Researcher: The target is a thermonuclease family protein from Methylotenera sp., and the binder is a 64-residue minibinder.
Target sequence: MKIHSNPILLVAFLSLLATSTAQAFTVEVRRVHDGDTIQVLSDTLPMPLANMAVRLRGIDTPELAGKCPAEKAKAKLATAYLKGLVKQGDVLTLNNPKWDKYGGRIDADVTWRDVDLAQAMIAAGYAVPYFGKGAKNDWCAP
Starting binder: MTIKERISEFLKRHPDRYEATRAFLKSMSEPDPDSGDDSEAAREKRAEYRGLLEYLEELRAAAQ

Computed backbone of the complex, before any changes:
């Protein structure tokens, strides 16, 4: 009867935990650029890496320079809403930061005081889910 | 100063930040599985972060 067959399993579990963790990064809000992009400053990196434009992963929002008056108006509302949530000096947590496909931003999962900002933007009606695949929302549609 | 020299000086002042800095550089050196971006610009940028990550790991190894 083999009662002592479990010591290897304990070691394996510890190994898996060590390999699965993405480091969370804290940053300070410098300003809200628009409904999905926040300029931040990190205290875990030297300049110029510390100065980052962070895009909220997983959403699409209307653009301030959008194609039509309706999109531009929606973008102003989205921007104002996000500015109402997070203020200069607030601390955000970034998870899983990656280089932005379209230029110079960092895509990340972003939380503020345990609030997922991407989900907050969706819940408020200022964003739709979008993960970089398929057509973007037509913010000019009626 | 070069970005490598800035990293070296930063970690001398903040040695407790080594793992966070390394994890950030590693994450940035890898593609985003959700977007699948494989453009030349994206690959070049990831390679830049990989180079910084390798430099950081060399600093740690030399200090041990």
């Amino acid at each position: 009867m083999k009662i002592h067959s479990n010591p290897i399993l304990l070691v394996a579990f510890l190994s898996l935990l060590a390999t699965s963790t993405a480091q969370a990064f804290t940053v300070e809000v410098r300003r809200v650029h628009d409904g999905d992009t926040i300029q931040v400053l990190s205290d875990t990196l030297p300049m110029p890496l510390a100065n980052m434009a962070v895009r909220l992963r997983g959403i699409d929002t209307p653009e301030l320079a959008g194609k039509c008056p309706a999109e531009k108006a929606k973008a102003k509302l989205a921007t104002a809403y996000l500015k109402g949530l997070v203020k200069q000096g607030d601390v955000l947590t970034l998870n899983n930061p990656k280089w932005d496909k379209y230029g110079g931003r960092i895509d990340a999962d972003v939380t503020w005081r345990d609030v997922d900002l991407a989900q907050a933007m969706i819940a408020a009606g200022y964003a739709v889910p979008y993960f970089g695949k398929g057509a973007k929302n037509d913010w000019c549609a009626p | 100063m070069t970005i490598k020299e800035r990293i070296s000086e930063f970690l001398k002042r903040h040695p407790d930040r080594y793992e966070a800095t390394r994890a950030f550089l590693k994450s940035m050196s890898e593609p985003d599985p959700d977007s699948g971006d494989d453009s030349e610009a994206a690959r070049e940028k990831r390679a830049e972060y990989r180079g910084l990550l390798e430099y950081l790991e060399e600093l740690r190894a030399a200090a041990q």
Everything we say here about structure and binding comes from computational prediction, not measurement. The first variant carries P33D. Pro33 is in a binder loop and only grazes the target's Lys98. What is the expected binding outcome of P33D?

Modeller: Probably unchanged binding, so the working design stays as it is. Asp33 makes no steady contact with the target. The old contact was slight, so there was probably little to lose, and the new negative charge finds no lasting partner.

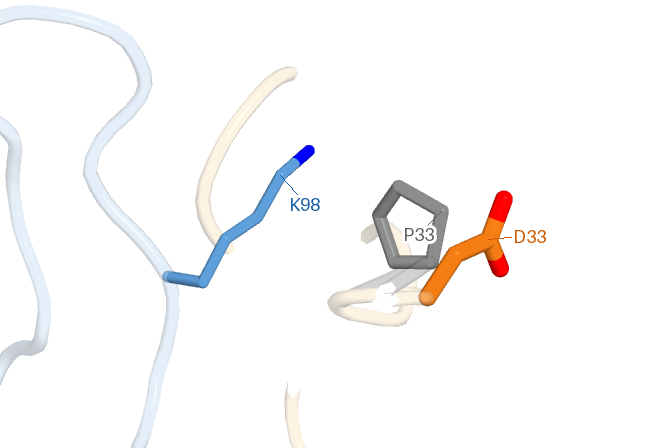
P33D in close-up, with the old binder side chain in gray, the new one in orange and the target's Lys98 in blue. These views use one predicted model apiece and draw its polar contacts as dashes; only those that persist from model to model count as bonds in the text.

Researcher: Next is E30N, in the same binder loop. Glu30 forms a salt bridge with the target's Lys98. If I introduce E30N, does binding go down?

Modeller: No, it is predicted to hold steady, and the working design keeps Glu30. Asn30 loses the salt bridge, but its backbone now hydrogen-bonds to Lys98. That exchange may be why the loss of charge costs so little.

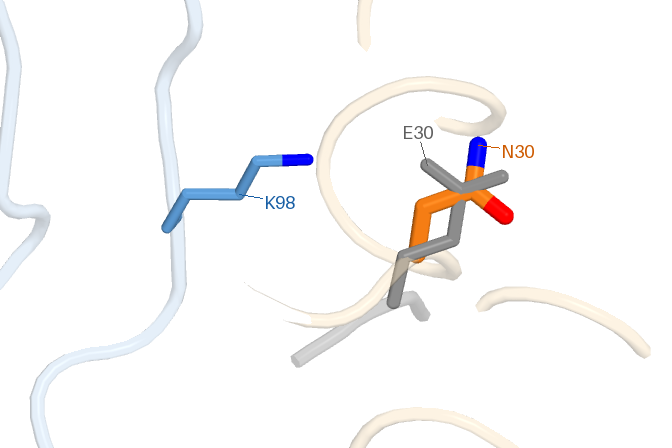
E30N in close-up, beside the target's Lys98.

Researcher: Now L25Q. Leu25 is on the binder's second helix and has no steady contact with the target. What happens to binding when the binder carries L25Q?

Modeller: Binding probably deteriorates, and by a large margin, so Leu25 stays. The variant has no reliable predicted pose, so there are no new contacts to read. Since Leu25 doesn't hold the target, my inference is that its greasy side chain supports the binder's own fold, where a polar glutamine fits poorly.

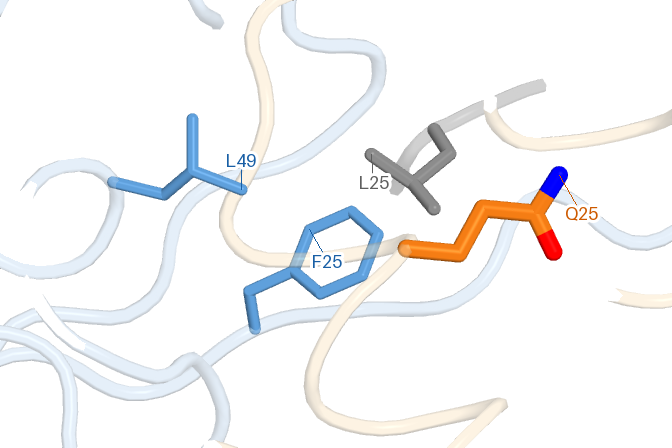
L25Q laid onto the earlier design's pose, with the target's Phe25 and Leu49.

Researcher: Then a double replacement, L25R with D32M. The binder's Leu25 again has no steady target contact. Asp32, in the loop after that helix, forms a salt bridge with the target's Arg57 and packs against Lys98, though it also sits near the like-charged Asp107. What is the expected outcome?

Modeller: Probably much diminished binding, and the working design is unchanged. No trustworthy pose comes out. A charged residue at 25 may be as unwelcome as a polar one, and methionine at 32 can't form a salt bridge, but the two effects can't be separated here.

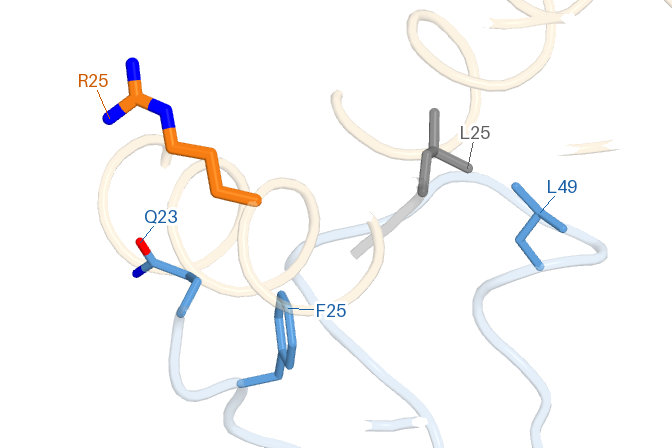
L25R laid onto the earlier design's pose, with the target's Gln23, Phe25 and Leu49.

Researcher: The next pair is F24R and K45R. The binder's Phe24, on helix 2, packs against the target's Phe25, Leu45, Met52, Pro97 and Ile106. Lys45, on helix 3, lies against Trp99. If I introduce both, does binding go down?

Modeller: Yes, it is predicted to drop sharply, and neither replacement is kept. The pose is too uncertain to show new contacts. A likely factor is the charged arginine replacing an aromatic ring among mostly greasy target residues, though K45R came along with it.

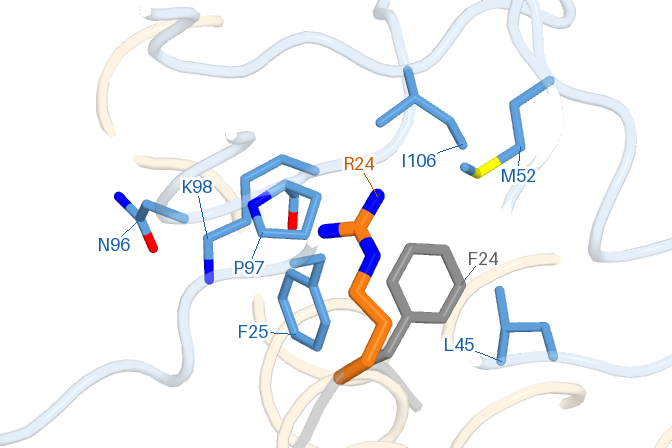
F24R laid onto the earlier design's pose, with the target's Phe25, Leu45, Met52, Asn96, Pro97, Lys98 and Ile106.

Researcher: On helix 1, I try F10M alone. Phe10 packs against the target's Thr44, Leu45 and Pro46. What happens to binding when the binder carries F10M?

Modeller: Binding probably improves, and Met10 joins the working design. The contacts don't explain it: Met10 only lightly meets Thr44 and Pro46. Elsewhere, the binder's Thr21 gains contact with Leu45 but loses its hydrogen bond to the backbone of Thr44, and the binder's Ala20 and Ala23 lose their packing on Thr44 and Phe25.

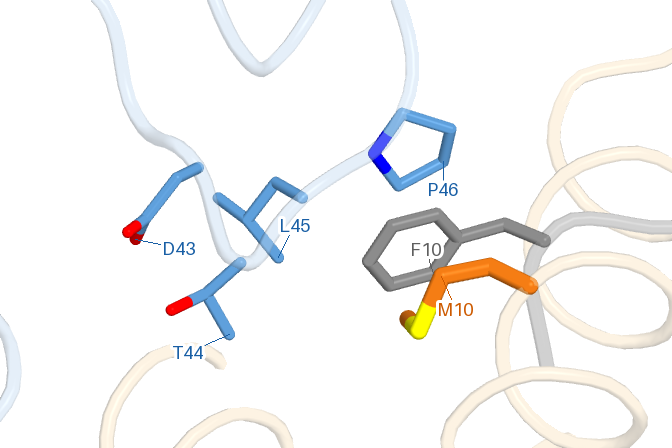
F10M in close-up, with the target's Asp43, Thr44, Leu45 and Pro46.

Researcher: With Met10 in place, I combine F24S, P33Y, S35V and A42V. Phe24 has the same five target neighbours as before, Pro33 grazes Lys98, Ser35 has no steady target contact, and Ala42, on helix 3, packs on Trp99. What is the expected outcome?

Modeller: Probably diminished binding, so all four are left out. Ser24 keeps Phe25 and Leu45 and hydrogen-bonds to Thr44, but no longer reaches Met52, Pro97 or Ile106. Val42 adds contact with Lys101, while Tyr33 and Val35 hold nothing steadily. The binder also shifts on the target. The small serine probably fills the greasy site less well, but four replacements share the result.

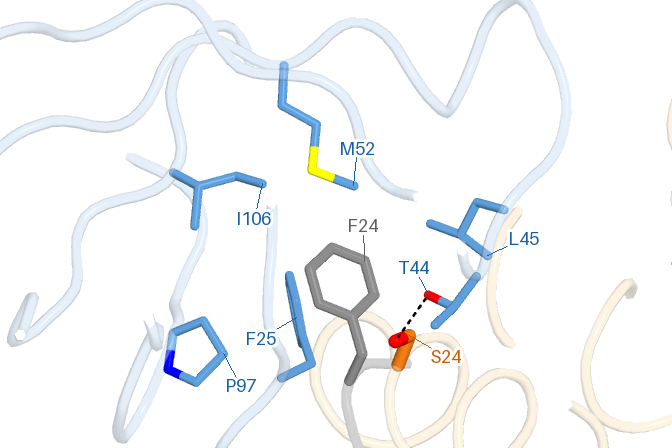
F24S in close-up, with the target's Phe25, Thr44, Leu45, Met52, Pro97 and Ile106.

Researcher: Now R17H, in the loop between helices 1 and 2. Arg17 hydrogen-bonds to the backbone of the target's Asp43 and packs on Thr44. If I introduce R17H, does binding go down?

Modeller: No, it is predicted to hold steady, and Arg17 remains. His17 still packs on Thr44 but loses the hydrogen bond to Asp43. That bond is apparently not decisive by itself.

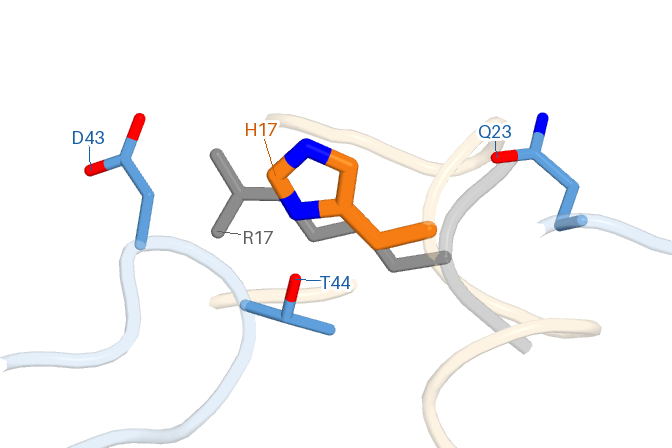
R17H in close-up, with the target's Gln23, Asp43 and Thr44.

Researcher: Next, I7N with F24L. The binder's Ile7, on helix 1, packs on the target's Pro46, and Phe24 still has its five neighbours. What happens to binding with both?

Modeller: Binding probably deteriorates badly, and the working design stands. There is no dependable pose. Asparagine is a polar substitute for a greasy residue facing proline, and leucine lacks phenylalanine's aromatic ring. Either could contribute.

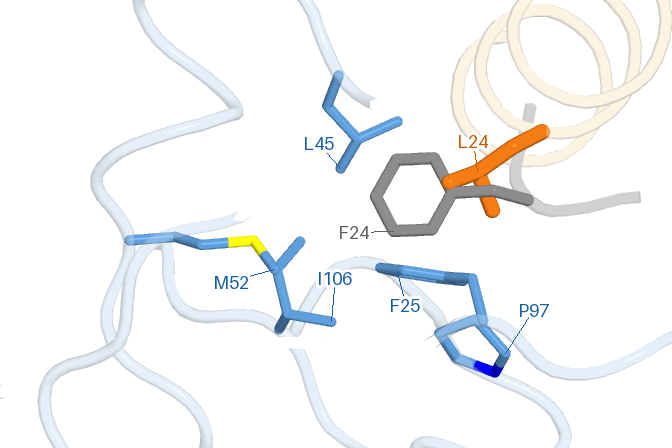
F24L in close-up, with the target's Phe25, Leu45, Met52, Pro97 and Ile106.

Researcher: Four at once: S27N, P31V, A42G and K45S. The binder's Ser27 packs on Pro97, hydrogen-bonds to its backbone, and bonds to Lys98 through both its side chain and its own backbone. Pro31 grazes Lys98, while Ala42 and Lys45 pack on Trp99. What is the expected outcome?

Modeller: Probably far weaker binding, so none is adopted. Asn27 still packs on Pro97 but loses every one of those hydrogen bonds. Gly42 lets go of Trp99, Ser45 keeps it, and Val31 is as marginal as Pro31. The binder's Ser35 gains contact with Lys101. The lost hydrogen bonds are a plausible cause, not an isolated one.

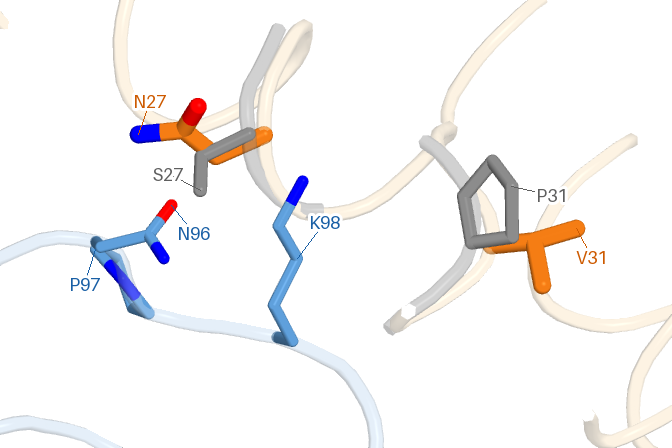
S27N and P31V in close-up, with the target's Asn96, Pro97 and Lys98.

Researcher: Back to position 17 with R17I alone. Arg17 has the same contacts with the target's Asp43 and Thr44 as when I asked about histidine. If I introduce R17I, does binding go down?

Modeller: Yes, it is predicted to drop sharply, and Arg17 stays. No confident arrangement emerges. Histidine also lacked the hydrogen bond yet held level, so that loss alone can't be the reason. More likely, this position tolerates a polar side chain but not a purely greasy one.

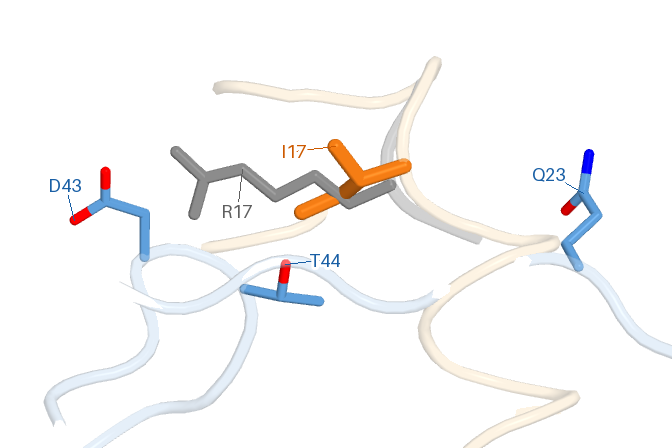
R17I in close-up, with the target's Asp43, Thr44 and Gln23.

Researcher: Now M28N with A42E. The binder's Met28, near the end of helix 2, packs on the target's Pro97, Lys98, Trp99 and Ile106. Ala42 packs on Trp99. What happens to binding with both?

Modeller: Binding probably deteriorates severely, and both are dropped. The predicted pose can't be relied on. Polar asparagine probably suits this largely greasy patch poorly, though A42E may share the blame.

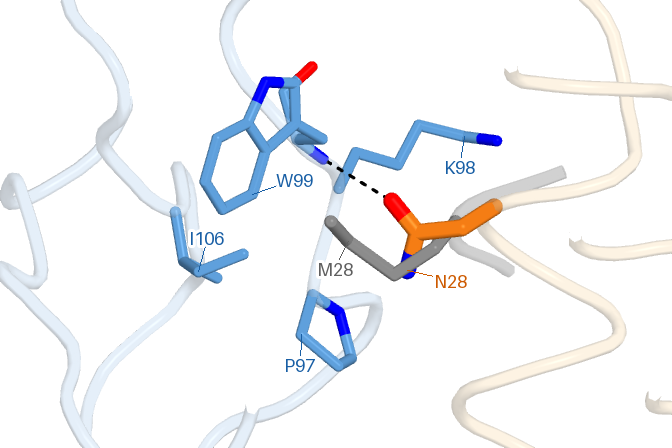
M28N in close-up, with the target's Pro97, Lys98, Trp99 and Ile106.

Researcher: At the same position, M28L, paired with E30Q. Met28 has the four contacts just listed, and the binder's Glu30 has its salt bridge with Lys98. What is the expected outcome?

Modeller: Probably improved binding, and both enter the working design. Leu28 keeps all four neighbours, and its backbone gains a hydrogen bond to Trp99. Gln30 gives up the salt bridge and only skims Lys98. The pose shifts, and Met10 now packs firmly on Thr44, Leu45 and Pro46. Leucine keeps the greasy character this patch seems to favor, but the pair can't be split.

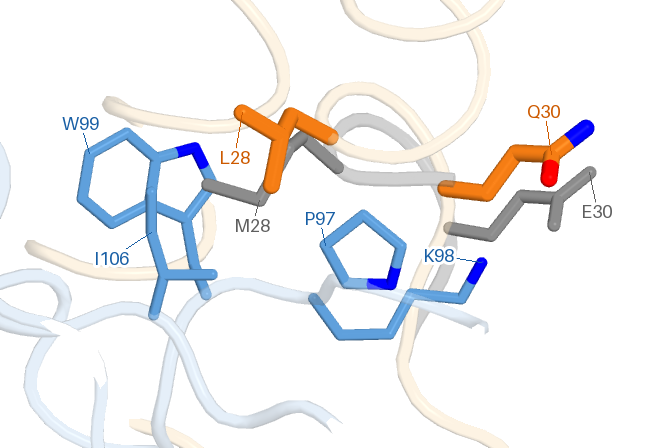
M28L and E30Q in close-up, with the target's Pro97, Lys98, Trp99 and Ile106.

Researcher: From there, I3L, R6Q, S27A and D37E. On the binder's helix 1, Ile3 packs on the target's Pro48 and Leu49, and Arg6 on Pro46. Ser27 packs on Pro97 and hydrogen-bonds to its backbone, while its own backbone bonds to Lys98. Asp37 lightly touches Lys101. If I introduce all four, does binding go down?

Modeller: Yes, it is predicted to drop, and the working design is unchanged. Ala27 loses the Pro97 and Lys98 contacts and packs on Phe25 instead. Leu3 keeps only Leu49, while Gln6 and Glu37 keep what their predecessors had. The binder's Asp32 also loses its salt bridge with Arg57. Alanine has no hydroxyl to replace serine's side-chain hydrogen bond, which may matter, but the set is mixed.

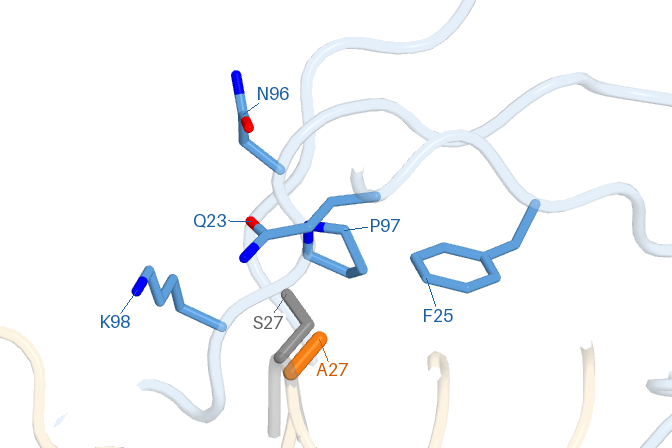
S27A in close-up, with the target's Gln23, Phe25, Asn96, Pro97 and Lys98.

Researcher: Another four: A20E, D37P, D38S and S39G. The binder's Ala20, on helix 2, barely meets the target's Phe25 and Thr44. In the loop before helix 3, Asp37 grazes Lys101, Asp38 packs on it, and Ser39 hydrogen-bonds to its backbone through both side chain and backbone. What happens to binding?

Modeller: Binding probably improves, and all four are carried forward. Glu20 packs on Phe25 and hydrogen-bonds to both the backbone and side chain of Thr26. Pro37 and Ser38 touch Lys101 lightly, and Gly39 keeps the backbone-to-backbone bond. Elsewhere, the binder's Arg6 gains a hydrogen bond to the backbone of Met47. Glu20's new polar contacts are a reasonable explanation, but the loop changes came with them.

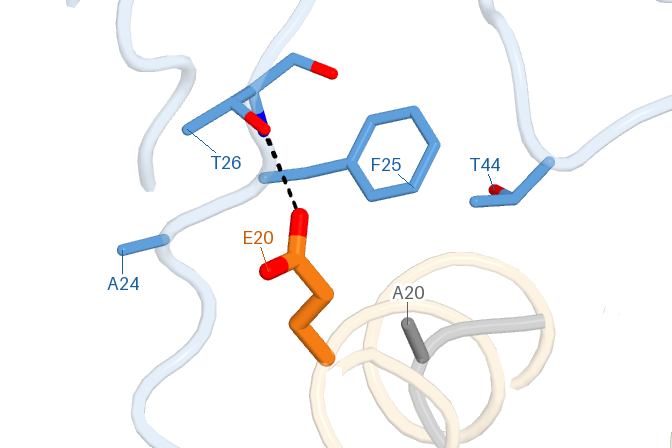
A20E in close-up, with the target's Ala24, Phe25, Thr26 and Thr44.

Researcher: On that design, R17G, E20D, L28V and Q30L. The binder's Arg17 now forms a salt bridge with the target's Asp43, hydrogen-bonds to Thr26 and packs on Thr44. Glu20 and Leu28 have the contacts you described, and Gln30 skims Lys98. What is the expected outcome?

Modeller: Probably greatly diminished binding, so none is retained. No confident pose remains. Glycine removes Arg17's whole side chain, and with it the charge facing Asp43, a likely cost. The other three changes prevent a firm assignment.

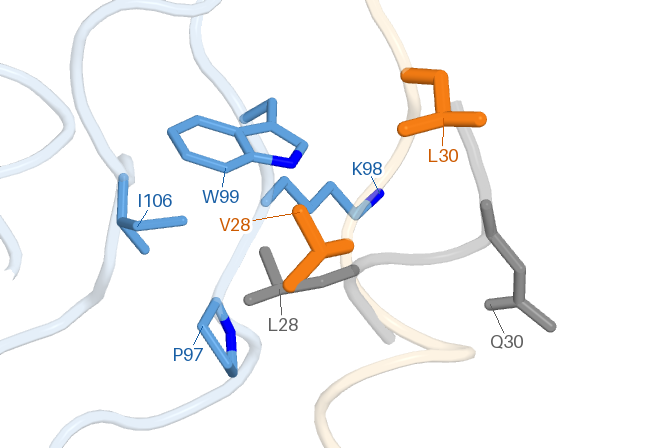
L28V and Q30L in close-up, with the target's Pro97, Lys98, Trp99 and Ile106.

Researcher: Which design stands as the overall best?

Modeller: The one carrying F10M, M28L, E30Q, A20E, D37P, D38S and S39G. It is predicted to bind far better than the start.
Final binder: MTIKERISEMLKRHPDRYEETRAFLKSLSQPDPDSGPSGEAAREKRAEYRGLLEYLEELRAAAQ

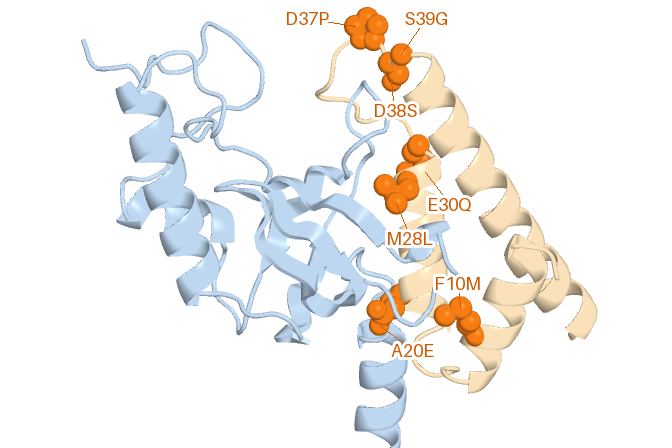
The whole final complex, with the target in pale blue, the binder in pale orange and the side chains that differ from the start as orange spheres.

Researcher: So what does this target want from a binder?

Modeller: The predictions favor a greasy core on the binder's helix 2. Phe24 sits against the target's Phe25, Leu45, Met52 and Pro97, and serine, arginine and leucine all appear there only in weaker variants, though always with other edits. Position 28 favors leucine or methionine against Pro97, Trp99 and Ile106. Asparagine and valine both occur in failing combinations.

Between those two, keep Ser27, which bonds to Pro97's backbone. Asparagine and alanine lose that bond, again in mixed sets. On helix 1, keep Ile3 and Ile7 greasy against the stretch from Leu45 to Leu49, and prefer methionine to phenylalanine at 10, a gain seen in isolation.

At the polar edge, position 17 favors arginine, accepts histidine and rejects isoleucine. Glutamate at 20 looks useful near Thr26, with its credit shared. Position 30 doesn't need a charge: asparagine alone is neutral, and glutamine belongs to an improved pair. Finally, leave Leu25 alone. It doesn't hold the target, yet replacing it with glutamine is predicted to be very costly.